Side-chain preferences of a nanobody designed against NADH-flavin reductase

The site on NADH-flavin reductase from Corynebacterium callunae posed a mixed chemical problem. It consisted largely of loops, with some helical surface, and set aromatic and aliphatic side chains among amides, acids and backbone groups. A binder had to bury the nonpolar parts without stranding the polar ones. All structures and binding effects described here came from computation rather than measurement.

Target sequence: MAVVRDGAKARDLFGEDAVIIEKDALELASTDLAGLEVVVNAFSTSPDTAEKHIELSRNLVAAASANTRLVFILGAGSLTNPETGRPFVEVLRELPDAAAWINIPEQQFKQLEYLRTVDDVQWVGVSPQAQYPAEGPATTPQLGTDSLLLAADGQSHTTAGTMAIAIVDEIENPQHRNTRFTVSDA

Starting nanobody sequence: QVQLVESGGGLVQPGGSLRLSCAASGIFLGAFYFGWYRQAPGKQRELVARSASPSLLTYADSVKGRFTISRDNDKSTVYLQMNSLKPEDTAVYYCNIGLKGSGGWYYFSSWGQGTQVTVSS

The predicted pose of the binder on its target:
Amino acid sequence: MAVVRDGAKARDLFGEDAVIIEKDALELASTDLAGLEVVVNAFSTSPDTAEKHIELSRNLVAAASANTRLVFILGAGSLTNPETGRPFVEVLRELPDAAAWINIPEQQFKQLEYLRTVDDVQWVGVSPQAQYPAEGPATTPQLGTDSLLLAADGQSHTTAGTMAIAIVDEIENPQHRNTRFTVSDA
Amino acid sequence: QVQLVESGGGLVQPGGSLRLSCAASGIFLGAFYFGWYRQAPGKQRELVARSASPSLLTYADSVKGRFTISRDNDKSTVYLQMNSLKPEDTAVYYCNIGLKGSGGWYYFSSWGQGTQVTVSS
Repeated sequence: MAVVRDGAKARDLFGEDAVIIEKDALELASTDLAGLEVVVNAFSTSPDTAEKHIELSRNLVAAASANTRLVFILGAGSLTNPETGRPFVEVLRELPDAAAWINIPEQQFKQLEYLRTVDDVQWVGVSPQAQYPAEGPATTPQLGTDSLLLAADGQSHTTAGTMAIAIVDEIENPQHRNTRFTVSDA
Repeated sequence: QVQLVESGGGLVQPGGSLRLSCAASGIFLGAFYFGWYRQAPGKQRELVARSASPSLLTYADSVKGRFTISRDNDKSTVYLQMNSLKPEDTAVYYCNIGLKGSGGWYYFSSWGQGTQVTVSS
């Protein structure tokens, strides 16, 4: 398994067994991915650089071999709000000061839309729930498809630890192909 | 447009109780952390209570043991139960919601219009 992102955070999530590719993801080539069975995209951006989500996804798709499976950690903005039947990003747009940060969930939604057009490379997308804390206990992942969920405490969250468990479970026992699923804490 | 509507304020004697409510329909309340702030005349707005999760509750020292924050997701409403009220609790109380850490580094908050609490003998 190789992880594309900030190296220190990947070791915190996946332990010392993760192979970290700390190259500029926009410069990745097929030789950088050669022999890898699974590549996890855990890239994050600022609001000003959020268009890189789509660009990186195109580069990974272009660089992946037929035997490589791509895993994308996505955002929650593309999840359906069960109260309205509409994407959660519609609520986010209506909040004060949204202009300062809304580009991130918008571009991650467009990233998912792009990935849905990809049928010649194996991929899976994983969205956290609305809150995605780096700290907190890892729990047994609760899987969903396209909707916001509530954990047992009545809140919508996925810790980084729970996300890591869900990703490892999917890698070891694939249940999703060329689609997005979501993960909630228990 | 998201709107927060506070209610439940009023005039109460010292030692009394009030329960404040904050309604926030259509947002999927469970996605947000929420809190209560207050502002007394001539003072800065200050945190009273915040819930980022059931295990991450923050109370101002001046209200610990007297105030309790809670939510009802089905009614899209957050509450502040205020017991053993003191004259220094007199303020306009505001509810606030926010989101942290989904897909990146961003914060936001939204404020209600406030509800007056007056504690006097």

Residues were numbered sequentially along each chain, not by an antibody convention. Each mutant was built on and compared with the working design, the best obtained up to that point. Because substitutions came in groups, explanations for individual ones are inferences.

The CDR1 substitutions I27F, G30L and A31S were predicted to weaken binding greatly. Binder I27 had rested on target V91, G30 had shared a backbone hydrogen bond with target S156, and A31 had lain against target F88. Serine may have suited that aromatic neighbour poorly, but the mutant could not be placed reliably on the target.

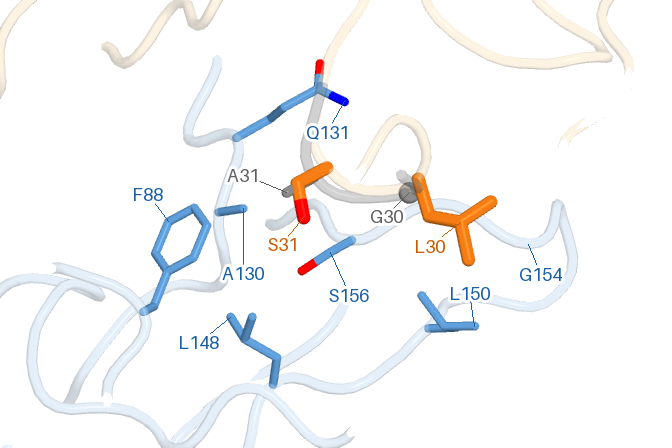
Binder A31S and G30L near target F88, A130, L150 and S156, with old side chains in gray, new ones in orange and target residues in blue. These views use one predicted model apiece and draw its polar contacts as dashes; the text counts only contacts that most of the models share.

Introduced into the working design, G26N, A31T, S109T and S110N severely impaired modelled binding. The backbone of binder G26 had hydrogen-bonded to target E83, and binder S110 had contacted target P96. Threonine again put a hydroxyl beside target F88, although without a dependable pose the cause remained open.

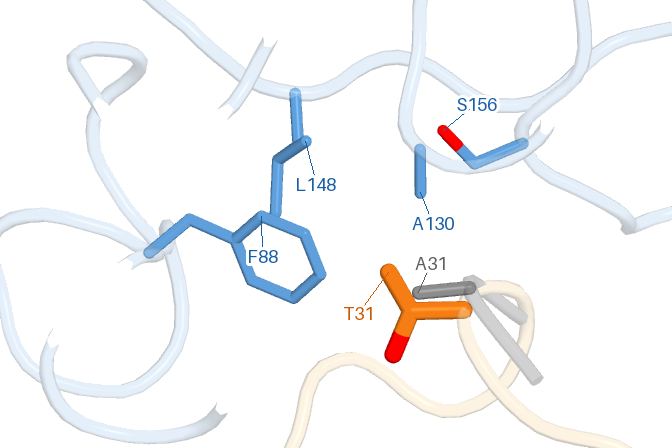
Binder A31T with target F88, A130, L148 and S156.

L29E, Y33L and Y106L rendered the binder far less potent in the prediction. Binder Y106 in CDR3 had packed against target W101, and L29 had grazed target E83. Losing an aromatic partner and bringing acids together could both have hurt, but no credible complex emerged to show it.

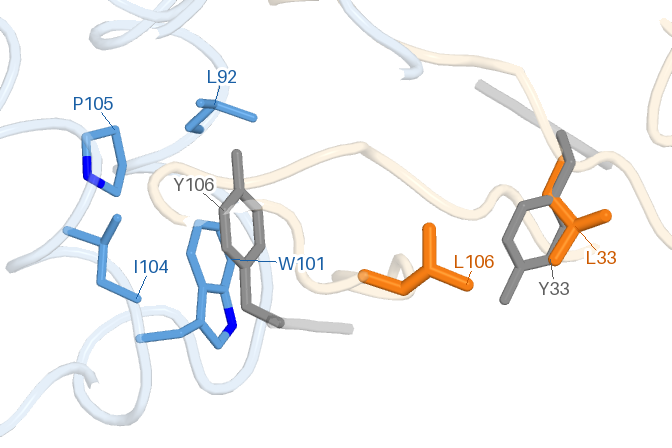
Binder Y106L and Y33L, laid onto the earlier design's pose, with target L92, W101, I104 and P105.

A31F, S53G and G103H improved predicted binding, and this mutant became the working design. Binder F31 extended the alanine's contact with target F88 to N81, A130 and L148, plausibly filling a largely nonpolar pocket. Binder H103 reached target S44, while G53 in CDR2 stayed peripheral. The pose shifted, trading the bond to target E83 for hydrogen bonds from binder S51 and the F32 backbone to target Q155.

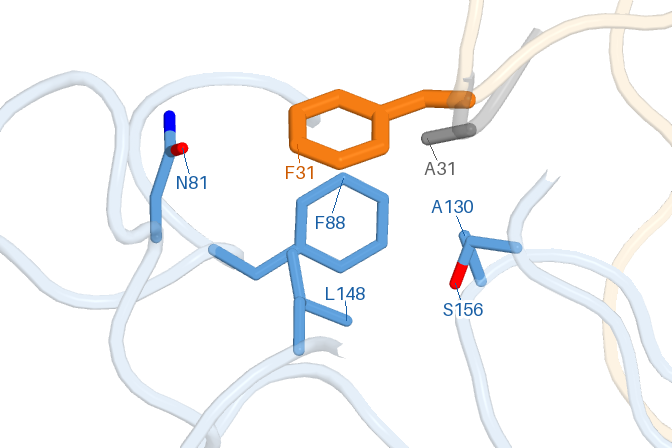
Binder A31F with target N81, F88, A130, L148 and S156.

Made together in that design, F28P, F31V, F32W and P54I were computed to impair binding severely. Binder F28 had covered target E83 and L150, F32 had met target L95, and P54 had met target H157. No trustworthy pose was obtained, but changing three CDR1 phenylalanines at once probably disrupted the loop's fit.

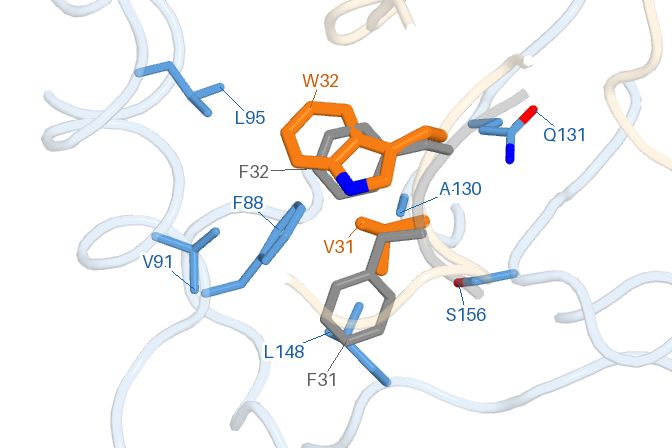
Binder F31V and F32W with target F88, V91, L95, A130 and L148.

F28I, G30S, F31L and Y33F left the binder less potent in the model. Binder L31 retained target F88, A130 and L148 but lost N81, and I28 lost target L150. New backbone hydrogen bonds, from binder S30 to target Q155 and from F33 to target Q131, apparently did not compensate for the shorter reach of aliphatic side chains.

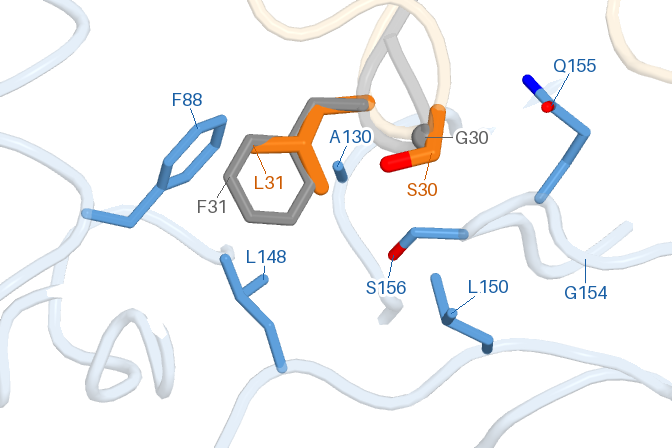
Binder F31L and G30S with target F88, A130, L148, L150 and S156.

G30D, G53M and H103N sharply weakened predicted binding. Binder D30 kept the backbone bond to target S156 but placed a carboxylate near target E83, a likely repulsion. Binder M53 gained target H157 and T159, whereas N103 only brushed target S44, and the bonds from binder F32 and S51 to target Q155 disappeared.

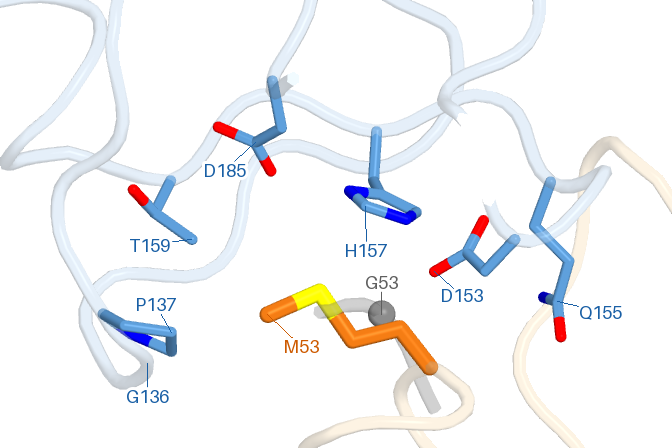
Binder G53M with target D153, Q155, H157 and T159.

Swapped into the working design, F28L, F32A and G53Y greatly impaired computed binding. They removed the rings that had contacted target L150 and L95 and added bulk beside target D153, Q155 and H157. The mutant had no well-defined pose from which to separate these effects.

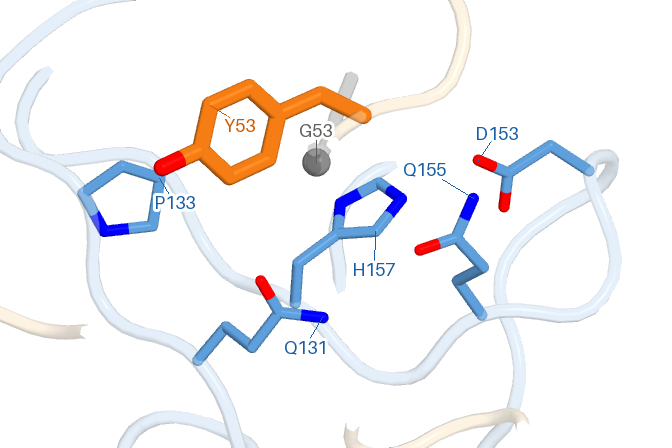
Binder G53Y with target P133, D153, Q155 and H157.

F31V, Y107L and F108W were expected to make the binder much less potent. Binder V31 still touched target F88 and A130 but fell short of N81 and L148, suggesting an underfilled pocket. Binder L107 lost the backbone hydrogen bond that Y107 had made to target W101. Binder W108 preserved packing on target L95 and P96 and added a bond to the P96 backbone.

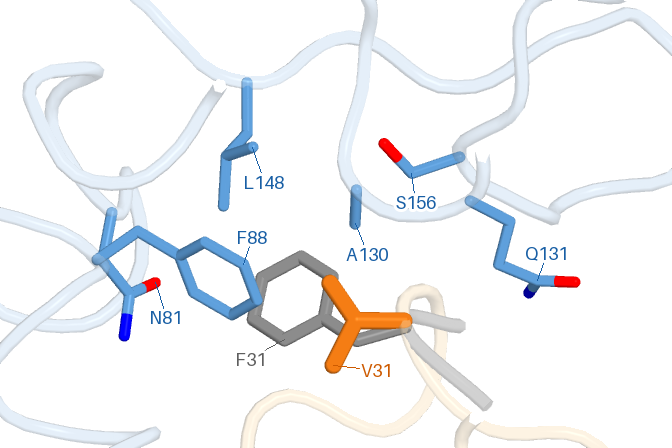
Binder F31V with target N81, F88, A130 and L148.

F28Y, F34E and W105Y had no appreciable effect on predicted binding, and were not kept. Binder Y105 packed on target S46, P47 and I104 as tryptophan had, though without its bond to the target T45 backbone. Binder Y28 kept target E83 but not L150, and E34 remained marginal. Added packing by binder F31 on target V91 may have offset the losses.

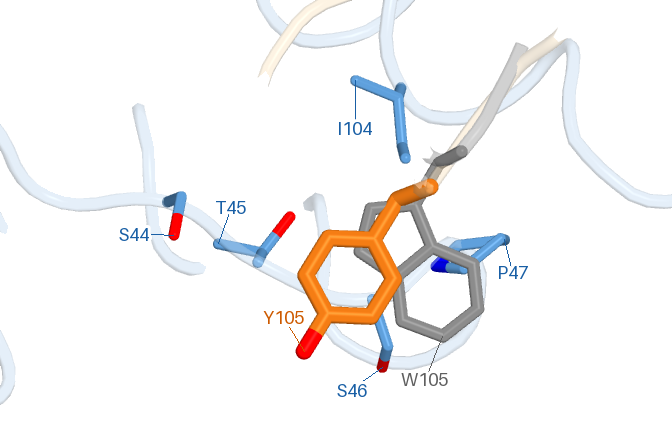
Binder W105Y with target T45, S46, P47 and I104.

In the same background, S51F, G53Y and F108L impaired modelled binding. Phenylalanine could not reproduce the hydrogen bond from binder S51 to target Q155, and binder L108 moved from target L95 and P96 to W101. Binder Y53 gained target P133 and H157, but framework R71 lost its bond to the target G154 backbone.

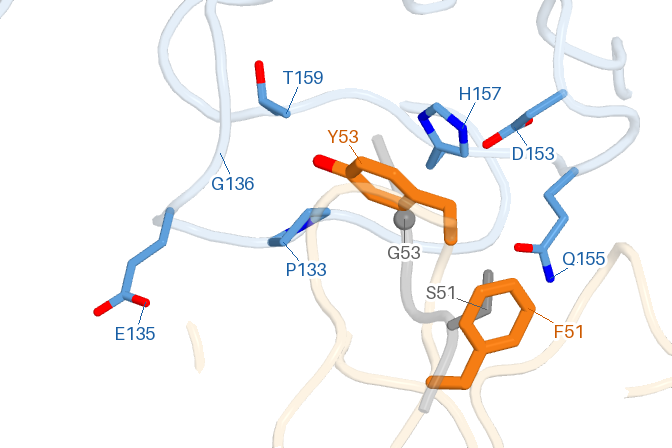
Binder G53Y and S51F with target P133, D153, Q155 and H157.

F28I, G30L and L56E rendered the binder far less potent by prediction. Binder I28 made no persistent contact, while L30 took over target L150 and E56 met target G136. Hydrogen bonds from binder F32 to target Q155 and from N73 to target G154 were lost, hinting that a side chain at position 30 disturbed the surrounding fit.

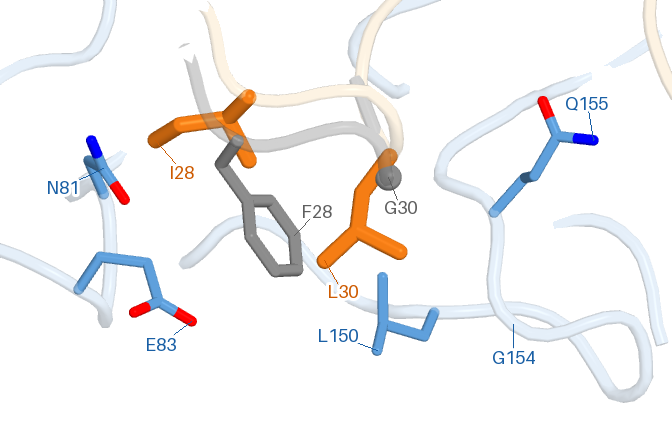
Binder G30L and F28I with target N81, E83, L150 and G154.

F28I, F31S and L99G were predicted to weaken binding drastically. All three shrank hydrophobic side chains, including the ring beside target F88 and the CDR3 leucine against target Q131. Too little nonpolar surface may have remained, though the pose was too uncertain to tell.

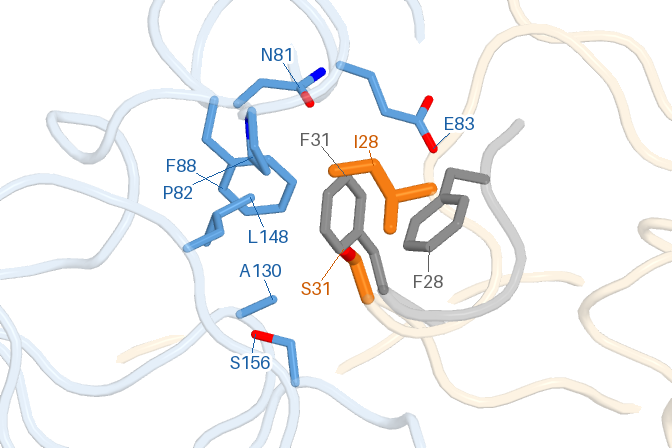
Binder F31S and F28I with target N81, E83, F88, A130 and L148.

Placed in the working design, F31Y, G53H, G101F and F108W scarcely altered computed binding, and were set aside. Binder Y31 retained target F88, A130 and L148 and hydrogen-bonded to N81, suggesting that the pocket accepted either ring. In a shifted pose, binder H53 met target H157 and F101 gained target W101, I104 and P105, but binder W108 lost steady contact.

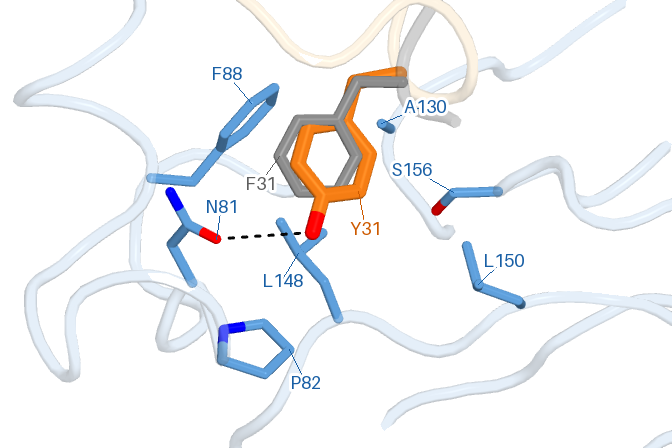
Binder F31Y with target N81, F88, A130, L148 and S156.

G30Q, G53K, S55W and H103Y lowered the binder's predicted potency. Binder Q30 displaced F28 from target L150, K53 found no partner, and Y103 left target S44 for K9 and L13. Binder W55 spread from target P137 to G136 and T159, yet the added packing came with lost hydrogen bonds to target G154 and Q155.

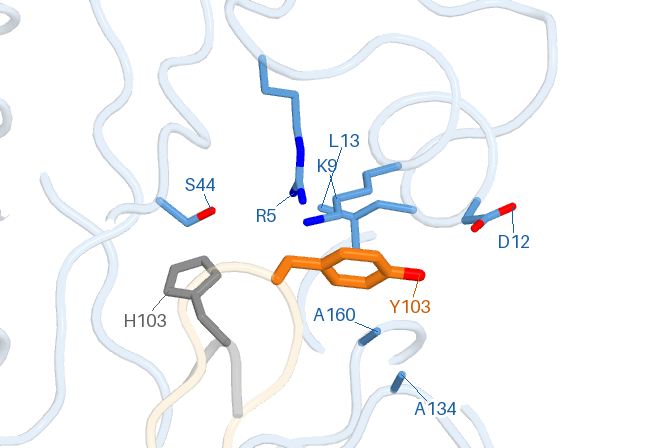
Binder H103Y with target K9, L13 and S44.

The CDR3 substitutions G98D, K100E, G101D and G104A improved modelled binding and were carried forward. A formerly detached stretch now engaged the target: the backbones of binder D98 and E100 bonded to target Q131, E100 paired with the target Y132 backbone, and D101 packed on Y132. Binder A104 made no steady contact, and Y33 settled against target Q155 and H157. Since the new bonds used the main chain, the gain may have reflected loop conformation more than charge.

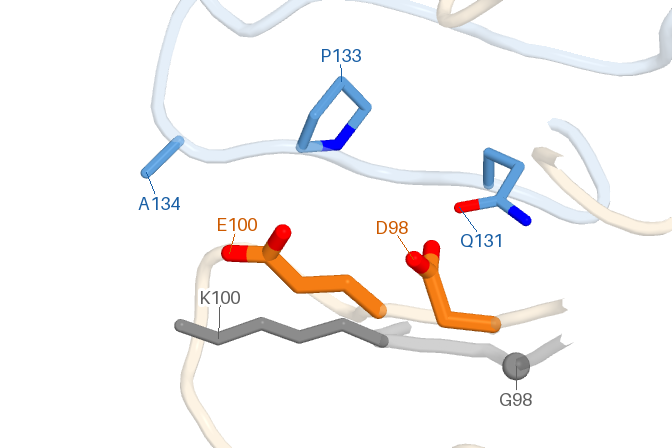
Binder K100E and G98D with target Q131, P133 and A134.

Added to this new working design, P54A, W105G and F108Y boosted predicted binding and were also retained. Binder A54 gave up the proline's packing around target P137 and H157 for contact and a backbone hydrogen bond with target D153, possibly through the amide hydrogen that proline lacks. Binder W105 had already disengaged, so glycine sacrificed little. Binder Y108 added target W101 to L95 and P96, and binder L99 reached target L92.

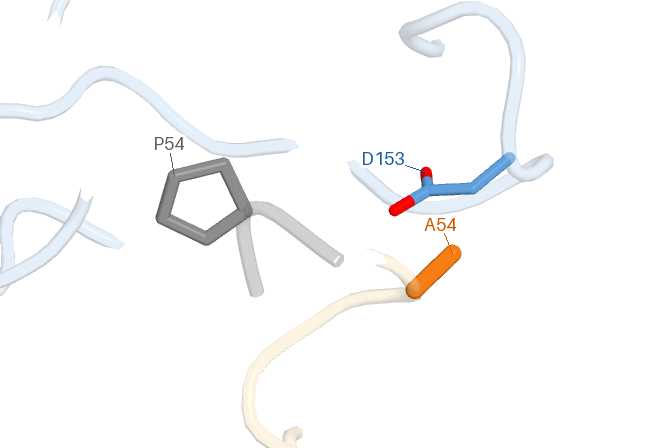
Binder P54A beside target D153, with the old binder laid onto the new pose.

I27G, F28Y and Y33G made the binder less potent in the computation. Binder I27 had been marginal, but Y28 exchanged target L150 for E83, and G33 gave up the tyrosine's packing on target Q131, P133, Q155 and H157. That lost packing was a plausible cause, since F28Y had earlier appeared in a neutral mutant.

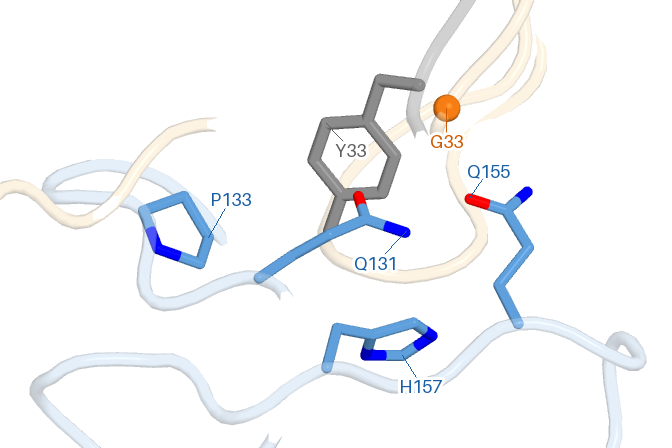
Binder Y33G with target Q131, P133, Q155 and H157.

The best design overall combined A31F, S53G, P54A, G98D, K100E, G101D, G103H, G104A, W105G and F108Y. It was predicted to bind far better than the starting nanobody, with a confidently modelled interface.

Final nanobody sequence: QVQLVESGGGLVQPGGSLRLSCAASGIFLGFFYFGWYRQAPGKQRELVARSAGASLLTYADSVKGRFTISRDNDKSTVYLQMNSLKPEDTAVYYCNIDLEDSHAGYYYSSWGQGTQVTVSS

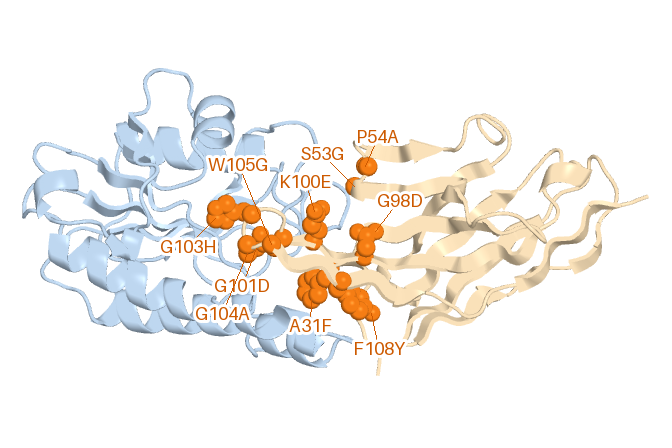
The final complex, with the target in pale blue, the binder in pale orange and side chains that differ from the start as orange spheres.

Taken together, the predictions favored an aromatic CDR1. Binder position 31 suited phenylalanine, or apparently tyrosine, against target N81, F88, A130 and L148, and every mutant that reduced this ring to a smaller side chain fared worse. Binder F28 covered target L150, F32 met target L95, and Y33 lay across target Q131, P133, Q155 and H157. Glycine was preferred at binder position 30, where the backbone bonded to target S156; all mutants replacing it were predicted to bind less well.

In CDR2, the predictions favored small residues at binder positions 53 and 54, beside the target D153 to Q155 loop that framework R71 and N73 hydrogen-bonded. In CDR3, they favored backbone bonding of binder D98, E100 and S102 along target Q131 to A134, with binder H103 against target A42, I73 and Y132. Binder L99, Y106 and Y108 supplied nonpolar surface for the target patch formed by L92, L95, P96, W101, I104 and P105. The changes to avoid, with the caveat that none was tested alone, were stripping rings from CDR1, placing an acid near target E83, and adding bulk at binder position 30 or 53, which never accompanied a predicted gain.